Side-chain replacements in a minibinder against a Solirubrobacter methyl-accepting transducer domain-containing protein

Target sequence, possibly one domain of the full protein: MSRFTPNRPDHLVASIVALAEQSNRLALDAAMEAARADREGHTATVVDQICRLAVGAGVSAGEIVWLVTELESATEDLGQLAEAGVAVAGMESCMIAVTEAVQGVADRGAPVEVSSSAEALRRVSAQLAELLPRLQPA

Starting binder, 77 residues: MTSREIIERVKELNQEFFERLDEIKAKGGSKEDVIEAFENHRKKVLEVISKSKNENYKSHVKTMIKNLKDFIYEMAQ

Backbone model:
Amino acid sequence: MSRFTPNRPDHLVASIVALAEQSNRLALDAAMEAARADREGHTATVVDQICRLAVGAGVSAGEIVWLVTELESATEDLGQLAEAGVAVAGMESCMIAVTEAVQGVADRGAPVEVSSSAEALRRVSAQLAELLPRLQPA
Amino acid sequence: MTSREIIERVKELNQEFFERLDEIKAKGGSKEDVIEAFENHRKKVLEVISKSKNENYKSHVKTMIKNLKDFIYEMAQ
């Protein structure tokens, strides 16, 4: 699903969470594929970095889930909206770094599986980049 | 435990896990050591989030742990 019909916070949060979880899975899958392709260990450091970044993105997504769930169940609070903005920025930064690291592995002549994961990750990252600013205060 | 404290504790646990992995790599540790480190990490994370009433957050963290489990076990073959 590449488009959201309503701009209500509950649908936006659910979509962001789903994309974040998909990004985490795709990043870890790309790291696994890169590690299998690099039997001589040339990408071991990058694989480790991708894993750490994917976990970091997942942590940031968890903060977004929690903060926005609090906003949905309580009165809208400018402080909670600002905290959501910080978590969104953190997640955007992690997702950019993950995407770049995976693309770097693919560019070094990685197997087709790594390139496929890099492409899928780029698509999910673009969807997140479109959605995440909507959580930020105007 | 407040929701903020739960989130911060999960972040700390993730940092500790990667520090443990760094120690294992530096000492030339086995793949069994990596699996043990991950299972200890998983136990700690699940215990911490069990204190949360936020079902969406708990579900998200469980998904993240499952994805990490698949990765760690694949790398430990």
């Amino acid at each position: 699903m590449s488009r959201f019909t309503p701009n209500r916070p509950d649908h936006l949060v659910a979509s962001i969470v789903a994309l974040a979880e998909q990004s985490n899975r795709l990043a870890l899958d790309a790291a696994m594929e890169a590690a299998r392709a690099d039997r001589e260990g040339h990408t071991a450091t990058v694989v480790d970095q991708i894993c750490r970044l994917a976990v970091g993105a997942g942590v940031s997504a968890g903060e977004i889930v929690w903060l926005v769930t609090e906003l949905e169940s309580a009165t809208e609070d400018l402080g909670q909206l600002a905290e959501a903005g910080v978590a969104v920025a953190g997640m955007e930064s992690c997702m950019i770094a993950v995407t770049e690291a995976v693309q770097g592995v693919a560019d070094r002549g990685a197997p087709v599986e790594v390139s496929s994961s890099a492409e899928a990750l780029r698509r999910v990252s673009a969807q997140l980049a479109e959605l995440l600013p909507r959580l930020q205060p105007a | 435990m407040t929701s903020r404290e739960i989130i911060e504790r999960v972040k700390e646990l993730n940092q500790e896990f990667f520090e443990r992995l760094d120690e294992i790599k530096a000492k030339g540790g086995s793949k069994e050591d990596v699996i043990e480190a991950f299972e200890n990490h998983r136990k700690k994370v699940l215990e911490v989030i069990s204190k949360s009433k936020n079902e969406n957050y708990k579900s998200h963290v469980k998904t993240m742990i499952k994805n990490l489990k698949d990765f760690i076990y694949e790398m430990a073959q």

The site lies on the target's helices. It runs from a largely nonpolar patch at L28, M32, C51 and V55, past G58 and G62, to W66, with charged residues such as E21, R36, R52 and E63 along the way. The binder meets it mainly with helices 1 and 3. All structures and outcomes here are computed predictions, untested by experiment. Each step alters the template, meaning the best design so far, and is compared with it.

Step 1. Problem: What follows from F to D at position 71, in binder helix 3? Solution: A predicted loss. The template's F71 rests against target L28, A31, M32 and C51. The variant cannot be placed reliably, but a short, charged side chain is probably a poor substitute for a ring on this nonpolar patch. F71 stays.

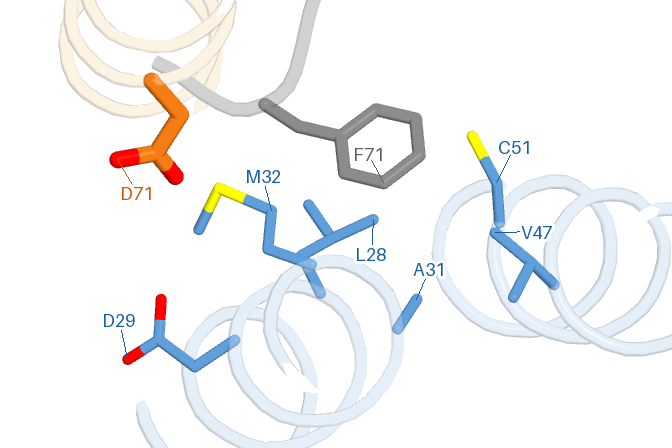
F to D at position 71, overlaid on the template's pose near target L28, D29, A31, M32, V47 and C51, with the old side chain gray, the new one orange and target residues blue. Here and below, any dashes link polar atoms that lie close in one sampled model; a bond that most other predictions lack is treated as absent in the text.

Step 2. Problem: How does the binder fare with F to R at position 18, in helix 1, and T to G at position 63, in helix 3? Solution: The pair gives a predicted loss and is dropped. Binder F18 lies against target C51, R52 and V55, and binder T63 against target E21. No dependable pose emerges. Arginine may be repelled by target R52, and glycine may loosen the helix, but their effects cannot be separated.

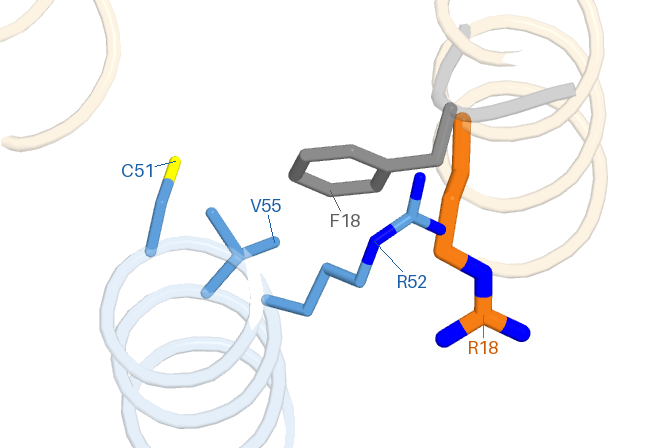
F to R at position 18, overlaid on the template's pose beside target C51, R52 and V55.

Step 3. Problem: Helix 3 takes N to S at position 67 and E to F at position 74. What happens? Solution: A predicted gain, and both replacements enter the template. Binder S67 gives up the hydrogen bond to target N24 and only grazes the surface. Binder F74 still contacts target M32 and R36, without the former salt bridge to R36. Binder D70 also meets target R25, while binder F71 leaves target A31. A ring may suit the methionine and the arginine's hydrocarbon stem, though neither replacement is tested alone.

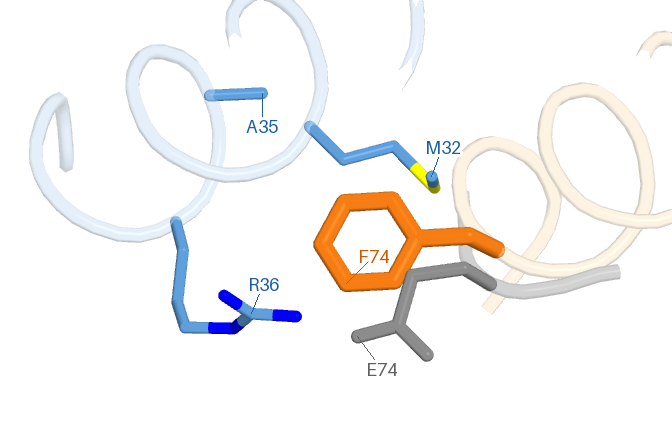
E to F at position 74, with target M32, A35 and R36.

Step 4. Problem: What comes of F to Y at position 18 together with F to L at position 74? Solution: The predicted loss is large, so both phenylalanines remain. In the template, one covers target C51, R52 and V55, and the other target M32 and R36. The variant has no trustworthy pose. An added hydroxyl at the first site or a smaller side chain at the second could spoil the fit.

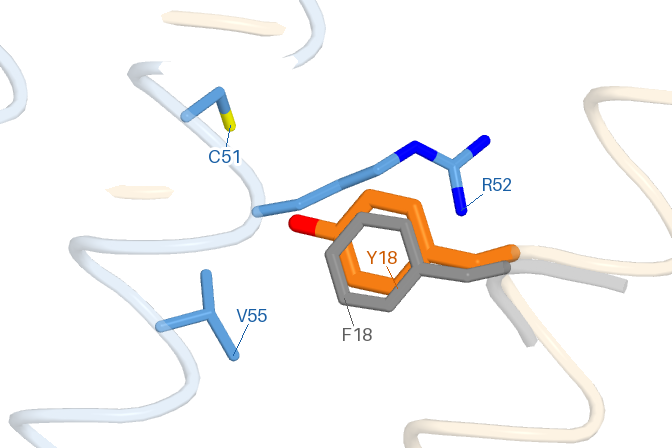
F to Y at position 18, with target C51, R52 and V55.

Step 5. Problem: What is the effect of R to Q at position 4, in helix 1, with T to R at position 63? Solution: A large predicted loss leaves the template as it is. Binder R4 forms a salt bridge with target E83, which neutral glutamine cannot reproduce, and binder T63 touches target E21. With the new contacts uncertain, this step cannot assign the loss to either replacement.

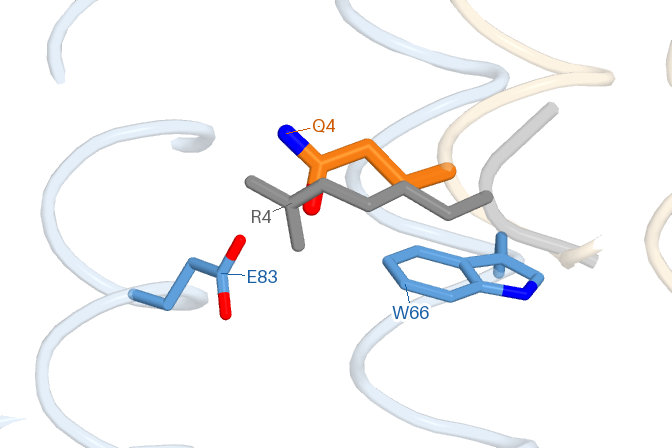
R to Q at position 4, near target W66 and E83.

Step 6. Problem: Helix 1 receives F to H at position 18 and K to R at position 25. How does it compare? Solution: It shows a large predicted loss, and neither is kept. Binder K25 has no lasting target contact, whereas F18 sits on target C51, R52 and V55. Suspicion therefore falls on the smaller, more polar histidine, although there is no reliable pose to confirm it.

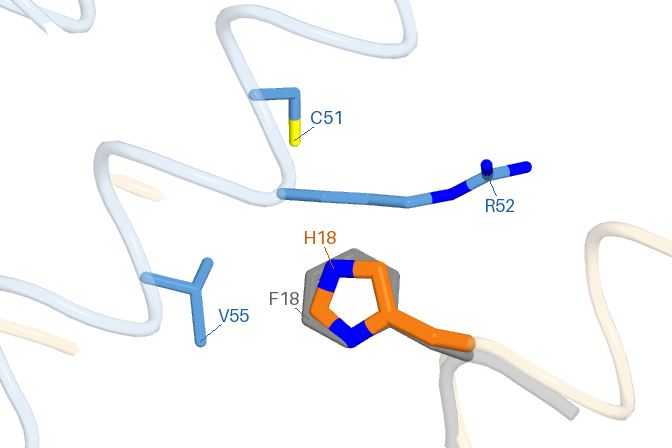
F to H at position 18, beside target C51, R52 and V55.

Step 7. Problem: What about I to L at position 7 and K to G at position 25, both in helix 1? Solution: The result is a predicted loss, and the template stands. Binder I7 leans on target E63 and W66, and the variant's contacts are unresolved. Leucine's different branching may fit less well, or glycine may destabilize the helix even from outside the interface.

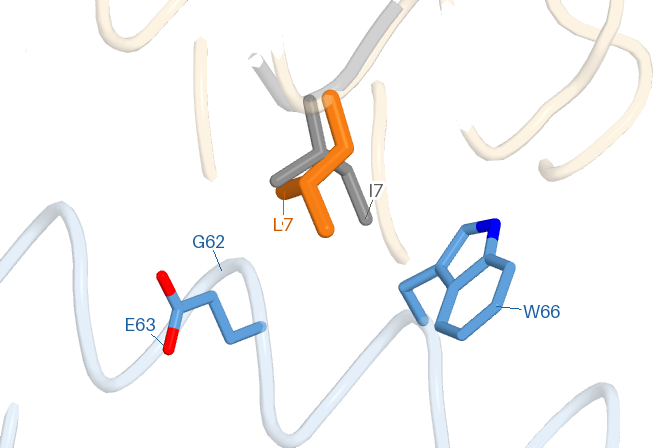
I to L at position 7, with target G62, E63 and W66.

Step 8. Problem: What does F to D at position 74 do alone? Solution: It brings a large predicted loss, so F74 is retained. The ring lies on target M32 and R36, and no convincing pose replaces that arrangement. Aspartate could in principle pair with arginine, but it is probably too short to cover this surface as phenylalanine or the earlier glutamate does.

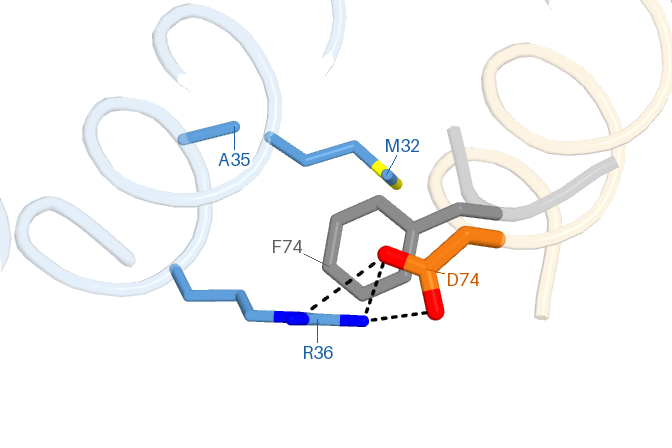
F to D at position 74, near target M32, A35 and R36.

Step 9. Problem: How does R to N at position 4 turn out? Solution: As a large predicted loss, and R4 stays. The variant's placement is uncertain, but short, neutral asparagine cannot keep the salt bridge to target E83. Together with step 5, this suggests that the position needs arginine's charge, its reach or both.

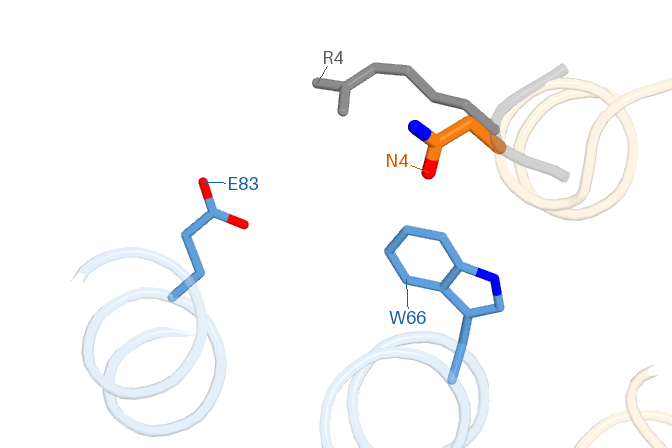
R to N at position 4, with target W66 and E83.

Step 10. Problem: What follows from I to H at position 7? Solution: A large predicted gain, and H7 joins the template. It keeps isoleucine's contacts with target E63 and W66 and adds V59 and G62. Binder S3 moves its hydrogen bond from target W66 to E70, binder N54 gains one to target T69, and binder Y57 meets W66, although binder K11 loses its salt bridge to E63. A flat, polar ring plausibly fits between the target's glycine and glutamate better than a branched hydrocarbon does.

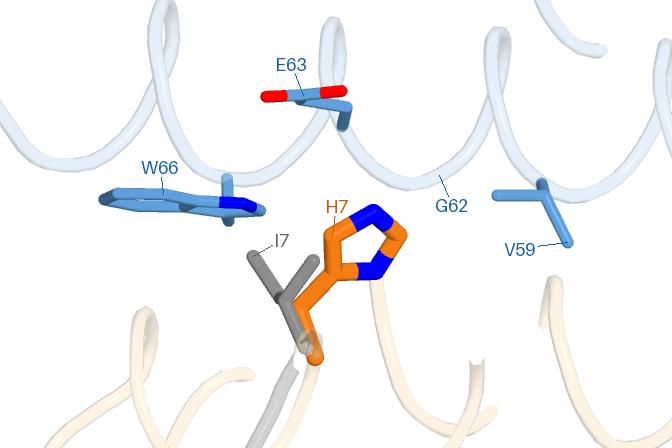
I to H at position 7, with target V59, G62, E63 and W66.

Step 11. Problem: What happens with F to Y at position 18 as the only replacement? Solution: There is a predicted loss, so F18 remains. Tyrosine holds on to target V55 but loses C51 and R52. Binder H7 and K11 gain polar contacts with target E63 while leaving V59, and binder S3 trades packing on target W66 for a hydrogen bond to it. The hydroxyl seems to cost packing that these polar contacts do not repay.

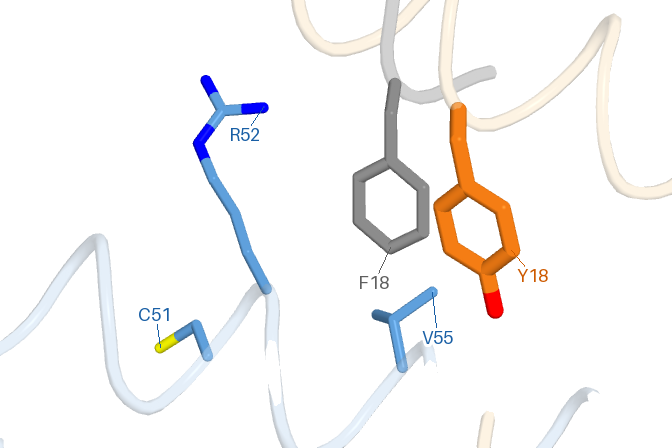
F to Y at position 18, beside target C51, R52 and V55.

Step 12. Problem: Helix 3 takes Y to R at position 57 and M to Q at position 64. What results? Solution: A large predicted loss, and both are set aside. Binder Y57 covers target G62 and W66, and binder M64 covers target E21, N24 and G58. The variant finds no reliable pose. More polar side chains may be ill suited to the exposed backbone at these glycines, though either replacement could be responsible.

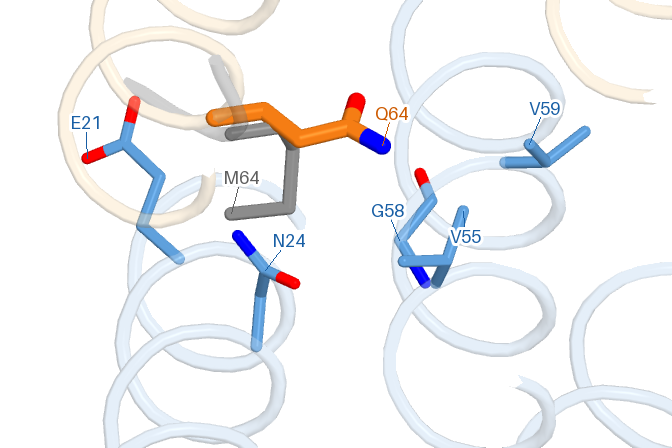
M to Q at position 64, with target E21, N24, V55, G58 and V59.

Step 13. Problem: What is the effect of N to L at position 56, early in helix 3? Solution: The predicted gain carries L56 into the template. Asparagine only brushes target V65, whereas leucine packs against it, probably extending the nonpolar interface. This appears to outweigh two costs: binder E8 approaches the like-charged target E63, and binder H60 loses a hydrogen bond to the backbone of target G62.

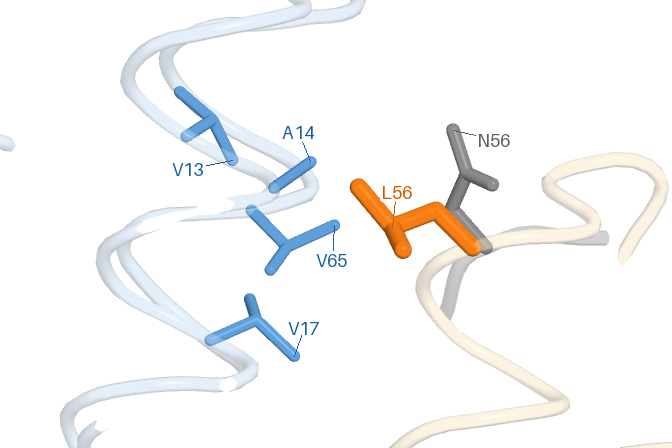
N to L at position 56, near target V13, A14, V17 and V65.

Step 14. Problem: How do S to A at position 3 and N to F at position 14, both in helix 1, fare? Solution: The prediction is essentially unchanged, and neither is adopted. Binder A3 touches target W66 and E70 but lacks serine's hydrogen bond to E70. Binder F14 adds target V59 to the existing V55 contact. Among other shifts, binder M64 leaves target E21 and N24 and meets V59. New packing may simply offset what is given up.

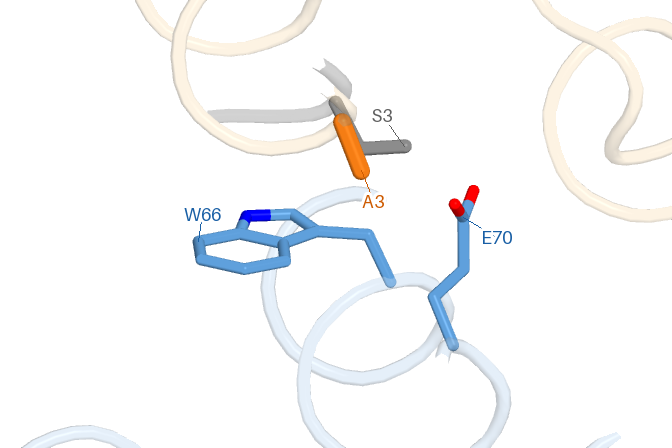
S to A at position 3, with target W66 and E70.

Step 15. Problem: What comes of R to K at position 42, in helix 2, and A to T at position 76, in helix 3? Solution: A predicted tie, so the template holds. Neither position keeps in contact with the target before or after. Binder L56 reaches target A14 and binder H60 settles against target G58, without evident benefit.

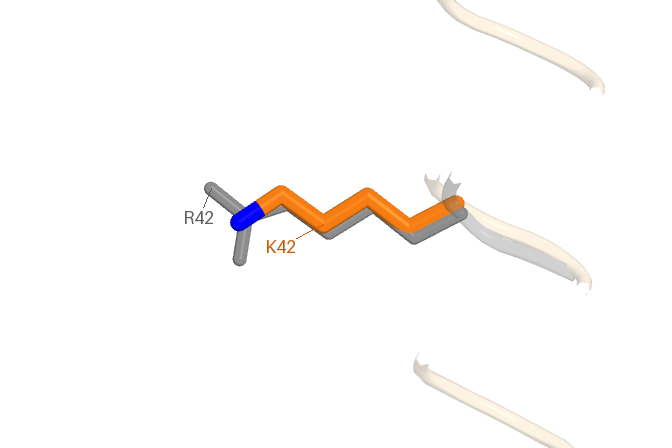
R to K at position 42, with no target residue near enough to draw.

Step 16. Problem: What about T to R at position 63 with M to L at position 64? Solution: Neither a gain nor a loss is predicted, and the pair is not kept. Binder R63 adds a salt bridge to target E21, while binder L64 retains target N24 and G58 but loses E21. The effects may cancel, or both may be small. Tolerance of R63 here suggests that position 4 drives the loss in step 5, though the templates differ.

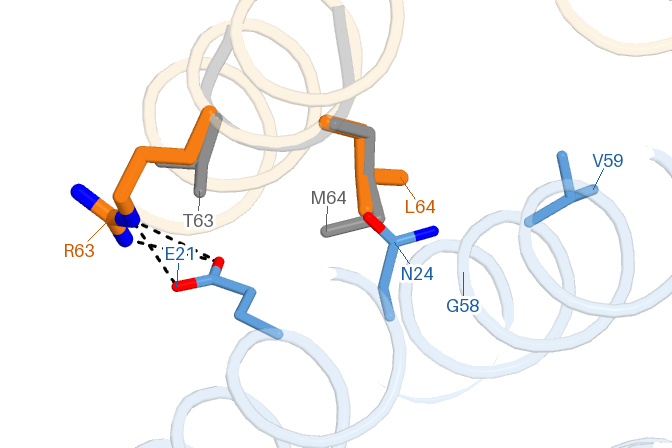
M to L at position 64 and T to R at position 63, with target E21, N24, G58 and V59.

Step 17. Problem: Helix 3 receives V to M at position 61 and S to N at position 67. How does it compare? Solution: Together they yield a predicted gain, and both are kept. Binder M61 reaches target G62, where valine makes no steady contact. Binder N67, the starting residue restored, hydrogen bonds to target N24 and R25, which serine merely skims. Binder K11 regains its salt bridge to target E63 and binder L56 meets target V17, although binder K66 nears the like-charged target R25. Longer reach may help at either position.

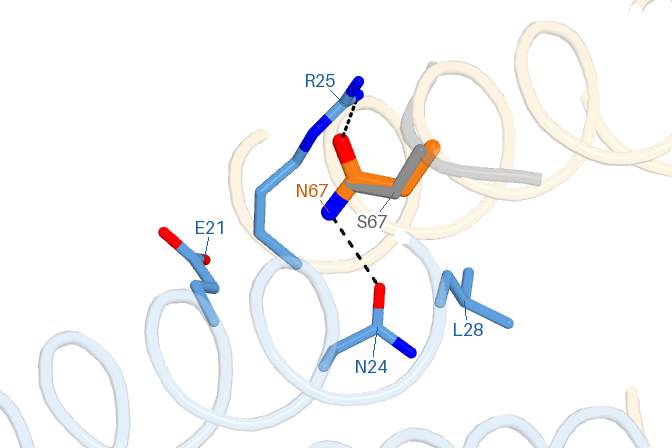
S to N at position 67, with target E21, N24, R25 and L28.

The best design overall comes from step 17 and shows a large predicted gain over the start, with a confidently modelled interface. It differs from the starting binder by carrying H7, L56, M61 and F74.

Final sequence: MTSREIHERVKELNQEFFERLDEIKAKGGSKEDVIEAFENHRKKVLEVISKSKNELYKSHMKTMIKNLKDFIYFMAQ

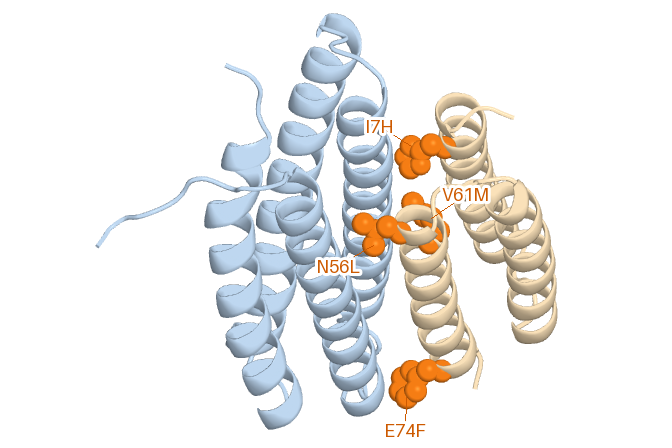
The whole final complex, with the target pale blue, the binder pale orange and side chains that differ from the start as orange spheres.

The predictions favor a binder with phenylalanines at positions 18, 71 and 74, covering the target surface around M32, C51 and V55. Toward the other end, they favor histidine at binder position 7 against target V59, G62, E63 and W66, arginine at position 4 for target E83, and leucine at position 56 for target V65. Support for binder Y57, M61 and a nonpolar residue at 64 over the target's glycines, and for binder N67 beside target N24 and R25, comes only from paired replacements.

The predictions disfavor aspartate at binder positions 71 and 74, more polar substitutes for F18, even tyrosine, and neutral amides at position 4. Both variants that put glycine in a helix also lose, though each carries a second replacement. An added salt bridge or hydrogen bond does not by itself ensure a predicted gain, especially when packing is lost with it.